# Designing a nanobody against a Peptoniphilaceae cupin domain

The target, a cupin domain from Peptoniphilaceae, presents a site where hydrophobic side chains lie among acidic, basic and polar ones. A binder covering such a surface displaces water from all of them, which is favorable for the hydrophobic groups but costly for any charge left without a partner. All structures and binding changes here are computed, and none is measured in a laboratory.

Target sequence: MKYSVKDTSAKAHNIYESDNQVVTHLNLKAGESIPSHNSDMSVVVVIYEGEIIFTEENKDYTIKAGDIITLKPNLSHSLKALEDSKLMVIKSDLK

Starting nanobody: DVQLVESGGGLVQPGGSLRLSCAASESSIRHDEVAWYRQGPGEQRELVAVISSKGSTKYADSVKGRFTISRDNAKNMVYLLMSNLRPEDTAVYYCNREWSIPWGQGTQVTVSS

In silico complex, binder last:
């Protein structure tokens, strides 16, 4: 099945959901931040436009197109957009 | 379209109780960590309680034993039951799911005699 980013004013929306997986699109403006949070699921972040600072347990990573972040469950993370940025967040319950 | 709407605030006497609600309207909340935050007058927004997608909970030390966070995924709802309220609990309360921006309008809780 093909799923596409929706034409919406929302900064975040889910593209795909199942019992064990969700894909969320983020459309961030420069300076916007996502507060620190956790996930019970494994996380993959794929940035395809812009540049963000991704913070995992007090470690900062600057990422841009061509980079990904992977997180094991239950690690605290946050992000801040350095410029207008678009990214996919894939959460999966890997057994 | 991960926006949440807070409700259930009000004026209550010290020692009283309130239940706040956090509603998602369009996307399922079942895979998300949801957190309650509060912001008192002139204060920074602070974390109050967190519930994971699998139901694990964490609380700020200032509210442990008095507040209970819960979720009802079938109704797309998260709740904060606040008991034994104190004047220092006076704040605007916000809920947030993973990746939610901007913040909602919040719901005002005022604890005063």
């Amino acid at each position: 099945m093909k799923y596409s980013v929706k034409d919406t004013s929302a900064k975040a929306h889910n593209i795909y959901e199942s019992d064990n997986q969700v894909v969320t699109h983020l459309n961030l403006k420069a300076g916007e931040s996502i507060p620190s949070h956790n996930s019970d699921m494994s996380v993959v972040v794929v940035i395809y436009e812009g540049e963000i600072i991704f913070t995992e347990e007090n470690k900062d990573y600057t990422i841009k197109a061509g980079d990904i972040i992977t997180l094991k469950p239950n690690l605290s993370h946050s992000l801040k957009a350095l410029e207008d940025s678009k990214l996919m967040v894939i959460k999966s319950d890997l057994k | 379209d991960v926006q949440l709407v807070e409700s259930g605030g009000g004026l209550v006497q010290p020692g009283g109780s309130l239940r706040l609600s956090c509603a998602a309207s369009e996307s399922s909340i079942r895979h998300d960590e949801v957190a309650w935050y509060r912001q008192g007058p002139g204060e920074q927004r602070e974390l109050v309680a967190v519930i994971s997608s699998k139901g694990s909970t964490k609380y700020a030390d200032s509210v442990k034993g008095r507040f209970t966070i819960s979720r009802d995924n079938a109704k797309n709802m998260v709740y904060l039951l606040m008991s034994n309220l104190r004047p220092e609990d006076t704040a605007v309360y916000y809920c947030n799911r993973e990746w939610s921006i901007p913040w909602g309008q919040g719901t005002q809780v005022t604890v005063s005699s």

Numbering runs sequentially along each chain rather than by an antibody scheme. Each variant is made from the current lead, the best design so far, and compared with it. Substitutions are always in the binder, whose three binding loops are CDR1, CDR2 and CDR3.

1. In CDR3, Arg97 grazes the target's Asn14, while Trp99 rests against its Leu26, Ile34, His37, His77, Leu79 and Val89. What would you expect arginine 97 to asparagine with tryptophan 99 to glutamate to do to binding? Weaken it greatly, by prediction. No reliable bound arrangement emerges. Placing a charge among hydrophobic residues is a plausible cause, although either substitution could contribute.

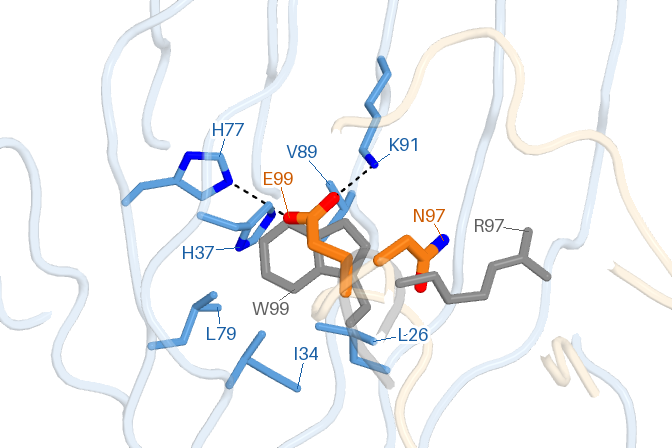
Tryptophan 99 to glutamate and arginine 97 to asparagine, with old side chains gray, new ones orange, and target residues including Leu26, Ile34 and Val89 blue. Dashes in these pictures mark polar contacts in a single prediction; the description keeps to bonds found in a majority of the models.

2. Does tryptophan 99 to threonine, made alone at that same hydrophobic patch, reduce the binder's hold? Yes, the predicted hold is reduced. The variant cannot be placed on the target with confidence. Threonine is probably too small and polar to cover the patch.

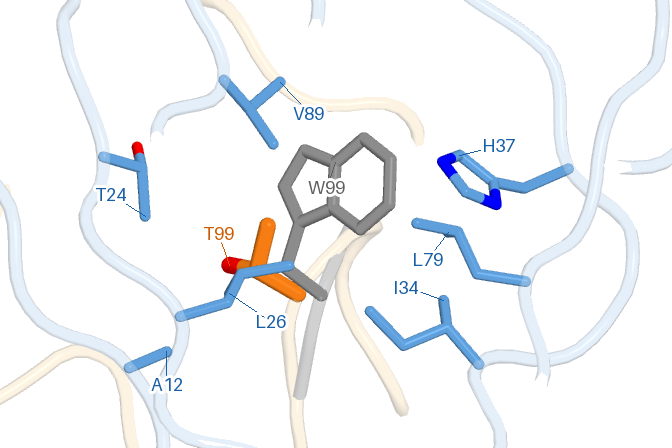
Tryptophan 99 to threonine, beside the target's Leu26, Ile34, Leu79 and Val89.

3. Glu33 in CDR1 touches the target's His37 and Asn38, hydrogen-bonding to the latter's backbone, and Ile101 in CDR3 meets its Lys11, Leu28, Glu32 and Ile34. Is glutamate 33 to aspartate with isoleucine 101 to leucine likely to harm binding? Yes, severe harm is predicted, with no dependable pose. Both substitutions preserve chemical character, so altered reach or shape may be responsible.

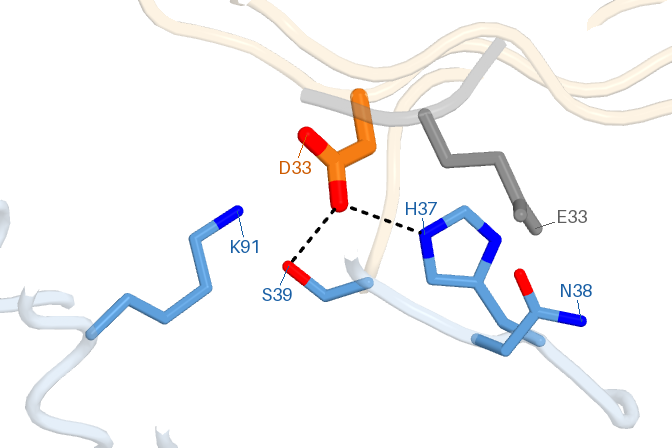
Glutamate 33 to aspartate, near the target's His37, Asn38 and Ser39.

4. His31 in CDR1 lies against the target's Asp19, Val22 and Met41 and makes hydrogen bonds with Ser18 and Lys91. Would histidine 31 to threonine be a gain or a loss? A predicted loss. The binder's placement becomes uncertain, perhaps because threonine cannot span the surface that the ring covers.

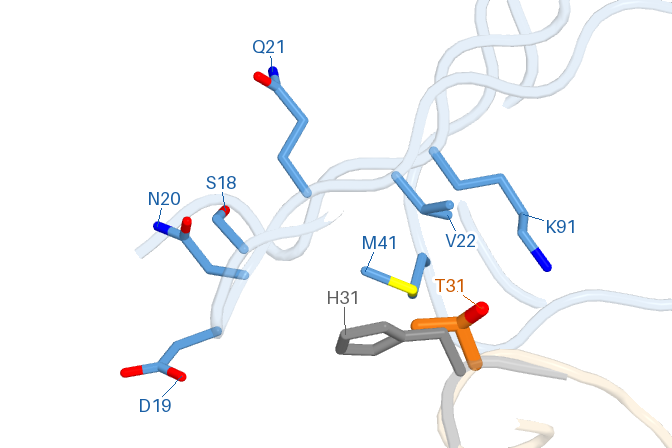
Histidine 31 to threonine, among the target's Ser18, Asp19, Val22 and Met41.

5. Glu98 in CDR3 touches the target's His37 and forms a salt bridge with its Lys91, while Trp99 covers the hydrophobic patch. What would you expect from glutamate 98 to serine with tryptophan 99 to histidine? Weaker modelled binding. Ser98 keeps His37 and bonds to the target's Asn38 backbone, but His99 reaches only His37 and Val89. The binder shifts, its His31 gaining bonds to the target's Ser39 and Asp40 as its Arg30 leaves Ser18 and Asp19. Lost charge pairing and hydrophobic cover may both matter.

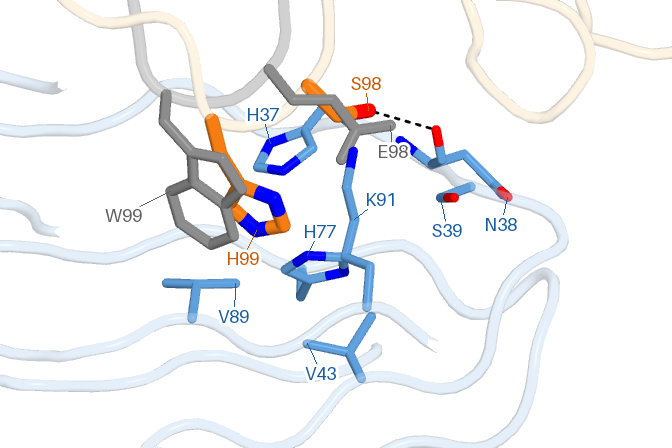
Tryptophan 99 to histidine and glutamate 98 to serine, near the target's His37, Asn38, Val89 and Lys91.

6. Ser52 in CDR2 hydrogen-bonds to the target's Asp40, and Ser100 in CDR3 just brushes its Ile34. Does serine 52 to leucine with serine 100 to aspartate loosen the hold? No, the computed hold is about the same, and the pair is not kept. Leu52 leans on Asp40, while Asp100 forms a salt bridge with the target's Lys11 and touches Pro35. The binder's Val2 leaves the target's Ala12, so gains and losses may cancel.

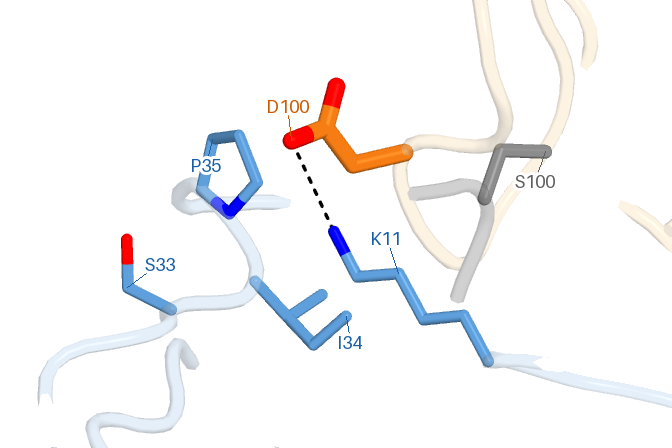
Serine 100 to aspartate, beside the target's Lys11, Ile34 and Pro35.

7. Ile101 sits against the target's Lys11, Leu28, Glu32 and Ile34. Is isoleucine 101 to arginine likely to be harmful? No, it is predicted to be neutral, and the current lead stands. Arg101 instead touches the target's Ala12 and hydrogen-bonds to Asn14, while the binder's Asp32 loses its salt bridge to Lys91. Finding other partners may be what lets this long, flexible side chain fit.

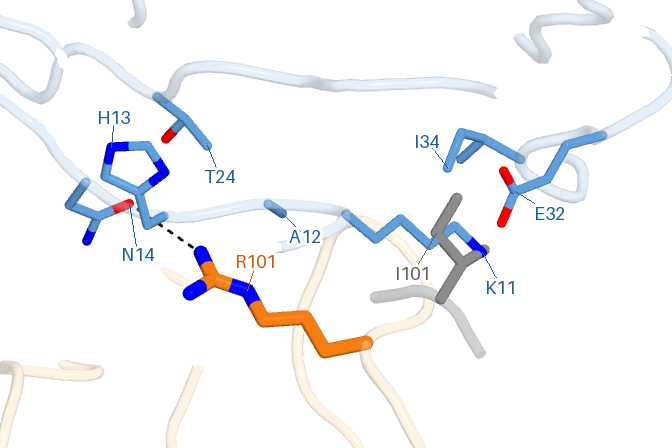
Isoleucine 101 to arginine, with the target's Lys11, Ala12, Asn14 and Ile34.

8. Asp32 in CDR1 pairs with the target's Lys91, and Ser53 in CDR2 hydrogen-bonds to its Asp40. Would aspartate 32 to tyrosine with serine 53 to tyrosine be a gain or a loss? A computed loss, with no trustworthy pose. Bulky rings may crowd an area suited to short polar groups, though neither substitution is tested alone.

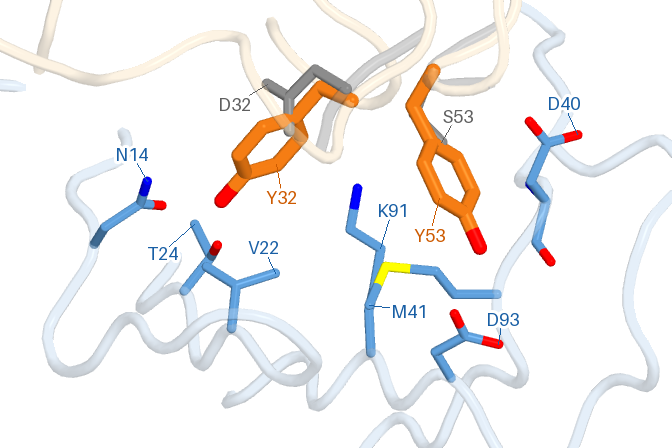
Serine 53 to tyrosine and aspartate 32 to tyrosine, laid onto the earlier design's pose near the target's Asp40, Met41 and Lys91.

9. Trp99 contacts the target's Leu26, Ile34, His37, His77, Leu79 and Val89. What would you expect tryptophan 99 to leucine to do to binding? Essentially nothing, by prediction, so tryptophan stays. Leu99 meets the target's Thr24, Leu26, Ile34 and Val89. Set beside the threonine result, this suggests that the patch needs a sizeable hydrophobic side chain, which need not be aromatic.

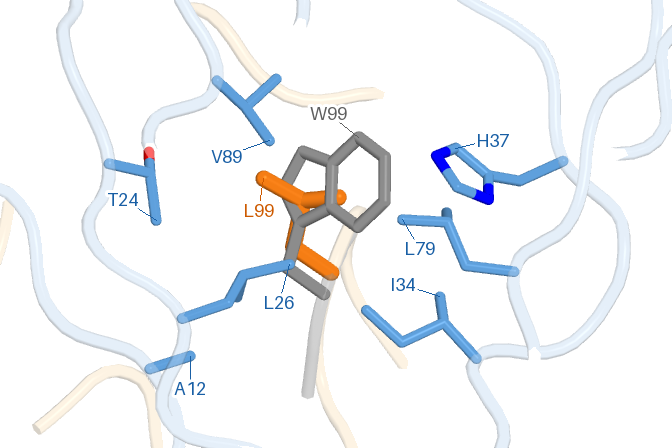
Tryptophan 99 to leucine, among the target's Thr24, Leu26, Ile34 and Val89.

10. Arg97 makes only glancing contact with the target's Asn14. Does arginine 97 to tyrosine reduce the hold? No, the predicted hold becomes much firmer, and this variant is now the current lead. Tyr97 scarcely reaches the target's Ala12, so its own contacts do not explain the gain. Elsewhere, the binder's Ser28, Lys54 and Trp99 gain hydrogen bonds to the target's Asn14, Asp40 and Lys11, respectively, while its Val2 and Ser53 lose backbone bonds. Tyrosine may act indirectly by settling the loops.

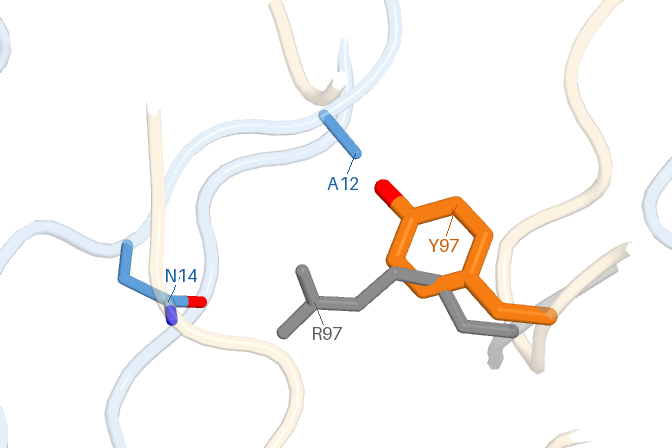
Arginine 97 to tyrosine, near the target's Ala12 and Asn14.

11. Arg30 in CDR1 forms a salt bridge with the target's Asp19. Is arginine 30 to valine likely to harm binding? Yes, the expected harm is large, and no convincing complex is found. Valine has neither the charge nor the reach of arginine, which suggests that pairing with this acidic stretch helps anchor the binder.

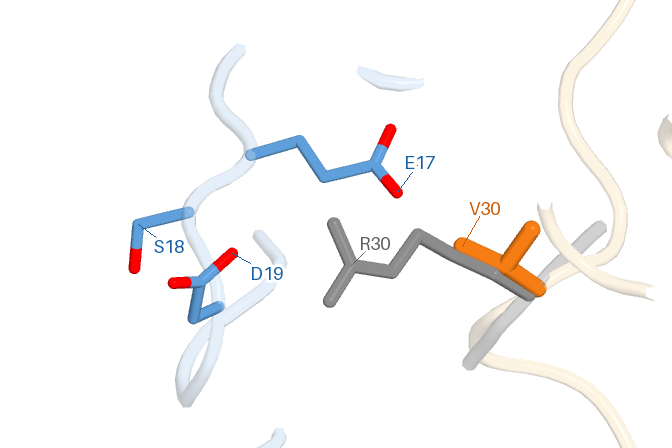
Arginine 30 to valine, laid onto the earlier design's pose beside the target's Glu17, Ser18 and Asp19.

12. Asp32 pairs with the target's Lys91, and Tyr97 skims its Ala12. Would aspartate 32 to serine with tyrosine 97 to histidine be a gain or a loss? A large predicted loss. Ser32 hardly reaches Lys91, and His97 has no consistent target contact. The missing salt bridge may matter, but variant 7 loses it without a net cost, so removing tyrosine could matter as much or more.

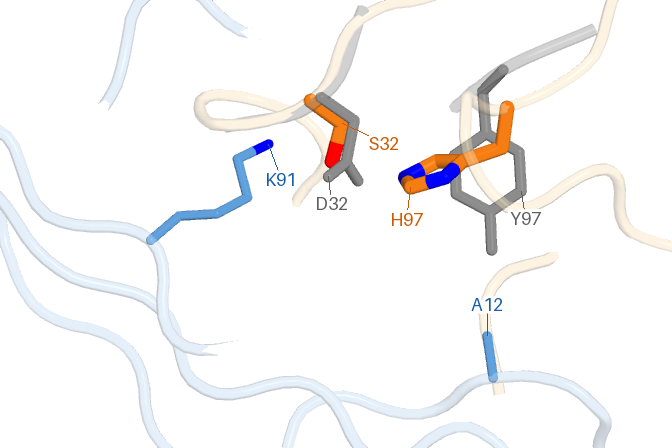
Aspartate 32 to serine and tyrosine 97 to histidine, with the target's Ala12 and Lys91.

13. With Tyr97 only just touching the target's Ala12, what would you expect tyrosine 97 to tryptophan to do? Very little to computed binding, so tyrosine is retained. Trp97 settles against the target's Ala12 and Asn14. Since the added contact brings no advantage, a large aromatic ring here may serve mainly to shape the binder.

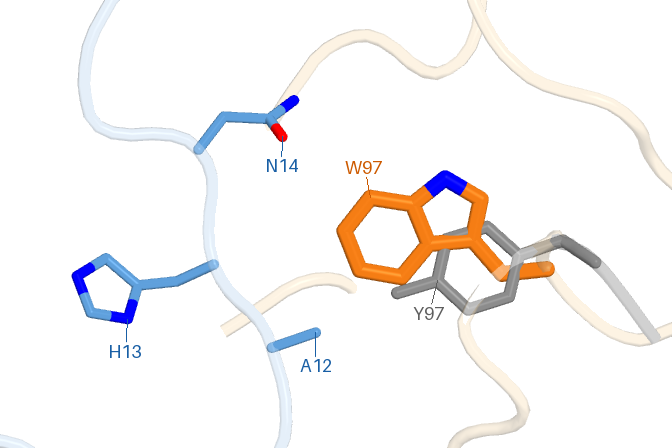
Tyrosine 97 to tryptophan, beside the target's Ala12, His13 and Asn14.

14. Ser52 and Ser53 both hydrogen-bond to the target's Asp40. Does serine 52 to lysine with serine 53 to leucine reduce the hold? Yes, the modelled hold falls sharply. Lys52 bonds to the target's Asn38 and touches Asp40, while Leu53 meets Met41 and Lys91 and bonds to Asp40 only through its backbone. CDR1 contacts also rearrange. Losing both hydroxyls may be the cost, since variant 6 tolerates losing the one at position 52.

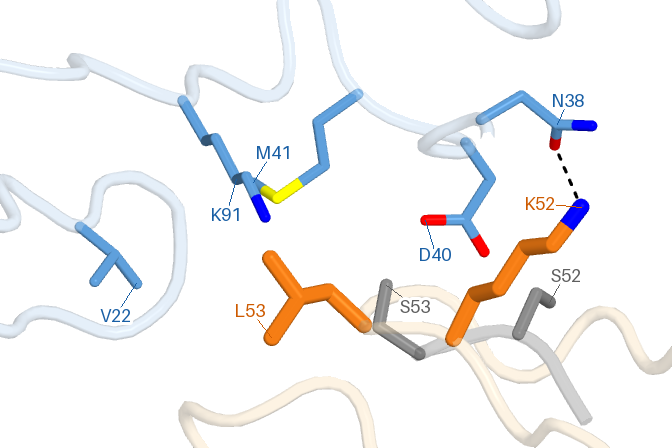
Serine 53 to leucine and serine 52 to lysine, near the target's Asn38, Asp40, Met41 and Lys91.

15. Ser27 in CDR1 grazes the target's Asn14, while Lys54 in CDR2 bonds to its Asp40 and forms a salt bridge with Asp93. Is serine 27 to aspartate with lysine 54 to arginine likely to be harmful? No, it is predicted to be beneficial, and both substitutions join the current lead. Asp27 lies against Asn14 and hydrogen-bonds to its backbone. Arg54 keeps both acidic partners and adds the target's Met41. Either new contact could account for the gain.

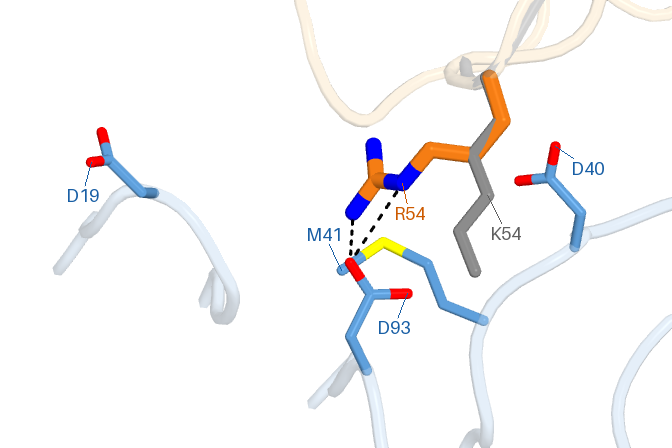
Lysine 54 to arginine, beside the target's Asp40, Met41 and Asp93.

16. Ser28 in CDR1 hydrogen-bonds to the target's Asn14 and Glu17, and Arg54 contacts its Asp40, Met41 and Asp93. Would serine 28 to glycine with arginine 54 to lysine be a gain or a loss? A loss in predicted binding. Gly28 keeps the backbone bond to Asn14 but loses Glu17, and Lys54 gives up Met41. Either loss, or glycine's extra flexibility, may be responsible.

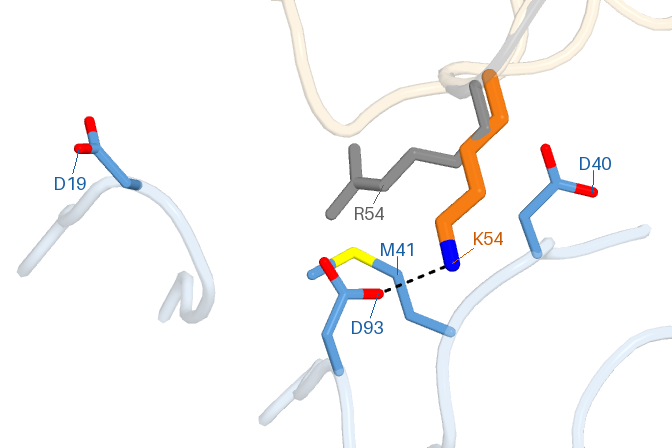
Arginine 54 to lysine, beside the target's Asp40, Met41 and Asp93.

17. Arg30 now pairs with the target's Glu17 and Asp19 and bonds to its Ser18 backbone, while Glu98 engages its His37 and Lys91. What would you expect from arginine 30 to phenylalanine with glutamate 98 to aspartate? Much weaker predicted binding, with no reliable placement. Removing the positive charge could suffice, as the valine variant suggests, although the shorter acid may also fall short of its partners.

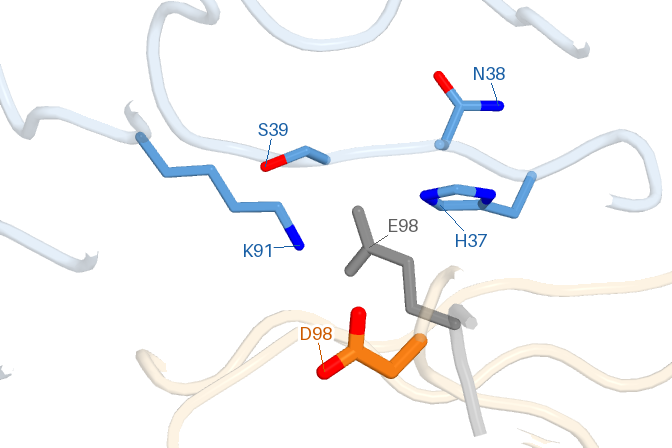
Glutamate 98 to aspartate, near the target's His37, Ser39 and Lys91.

The best design overall is variant 15, which carries serine 27 to aspartate, lysine 54 to arginine and arginine 97 to tyrosine. It is predicted to bind far better than the starting nanobody, with moderate confidence in the modelled interface.

Final sequence: DVQLVESGGGLVQPGGSLRLSCAASEDSIRHDEVAWYRQGPGEQRELVAVISSRGSTKYADSVKGRFTISRDNAKNMVYLLMSNLRPEDTAVYYCNYEWSIPWGQGTQVTVSS

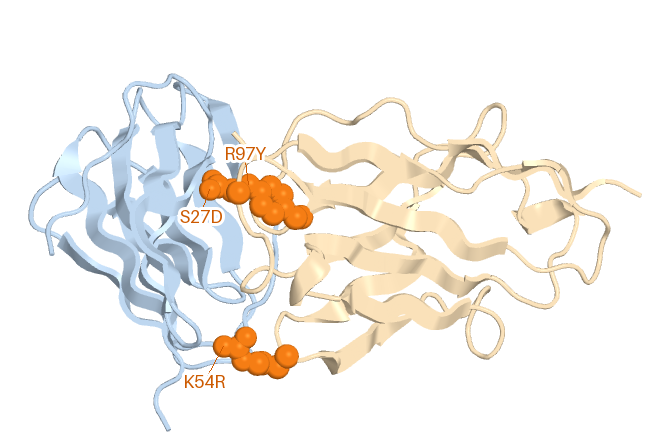
The whole final complex, with the target pale blue, the binder pale orange and side chains that differ from the start as orange spheres.

The predictions favor a binder that combines a hydrophobic contact with well-matched polar ones. In CDR3, they favor tryptophan or leucine at position 99, against the target's Leu26, Ile34 and Val89, and tyrosine or tryptophan at 97, probably for loop shape. In CDR1, they favor the long, positive Arg30 facing the target's Glu17 and Asp19, and the ring of His31 against its Val22 and Met41.

Evidence from paired substitutions is less direct. It supports binder acids at 32 and 98 near the target's Lys91, a small hydroxyl at 53 for Asp40, and arginine at 54 for Asp40, Met41 and Asp93. It also supports the binder's Asp27 and Ser28 along the target's Asn14 and Glu17. Binder positions 52, 100 and 101 show some tolerance.

The predictions argue against small or polar residues at 99, hydrophobic replacements at 30, threonine at 31 and, less certainly, bulky groups at 53. They also caution that conservative substitutions can be costly and that an added contact need not improve a design.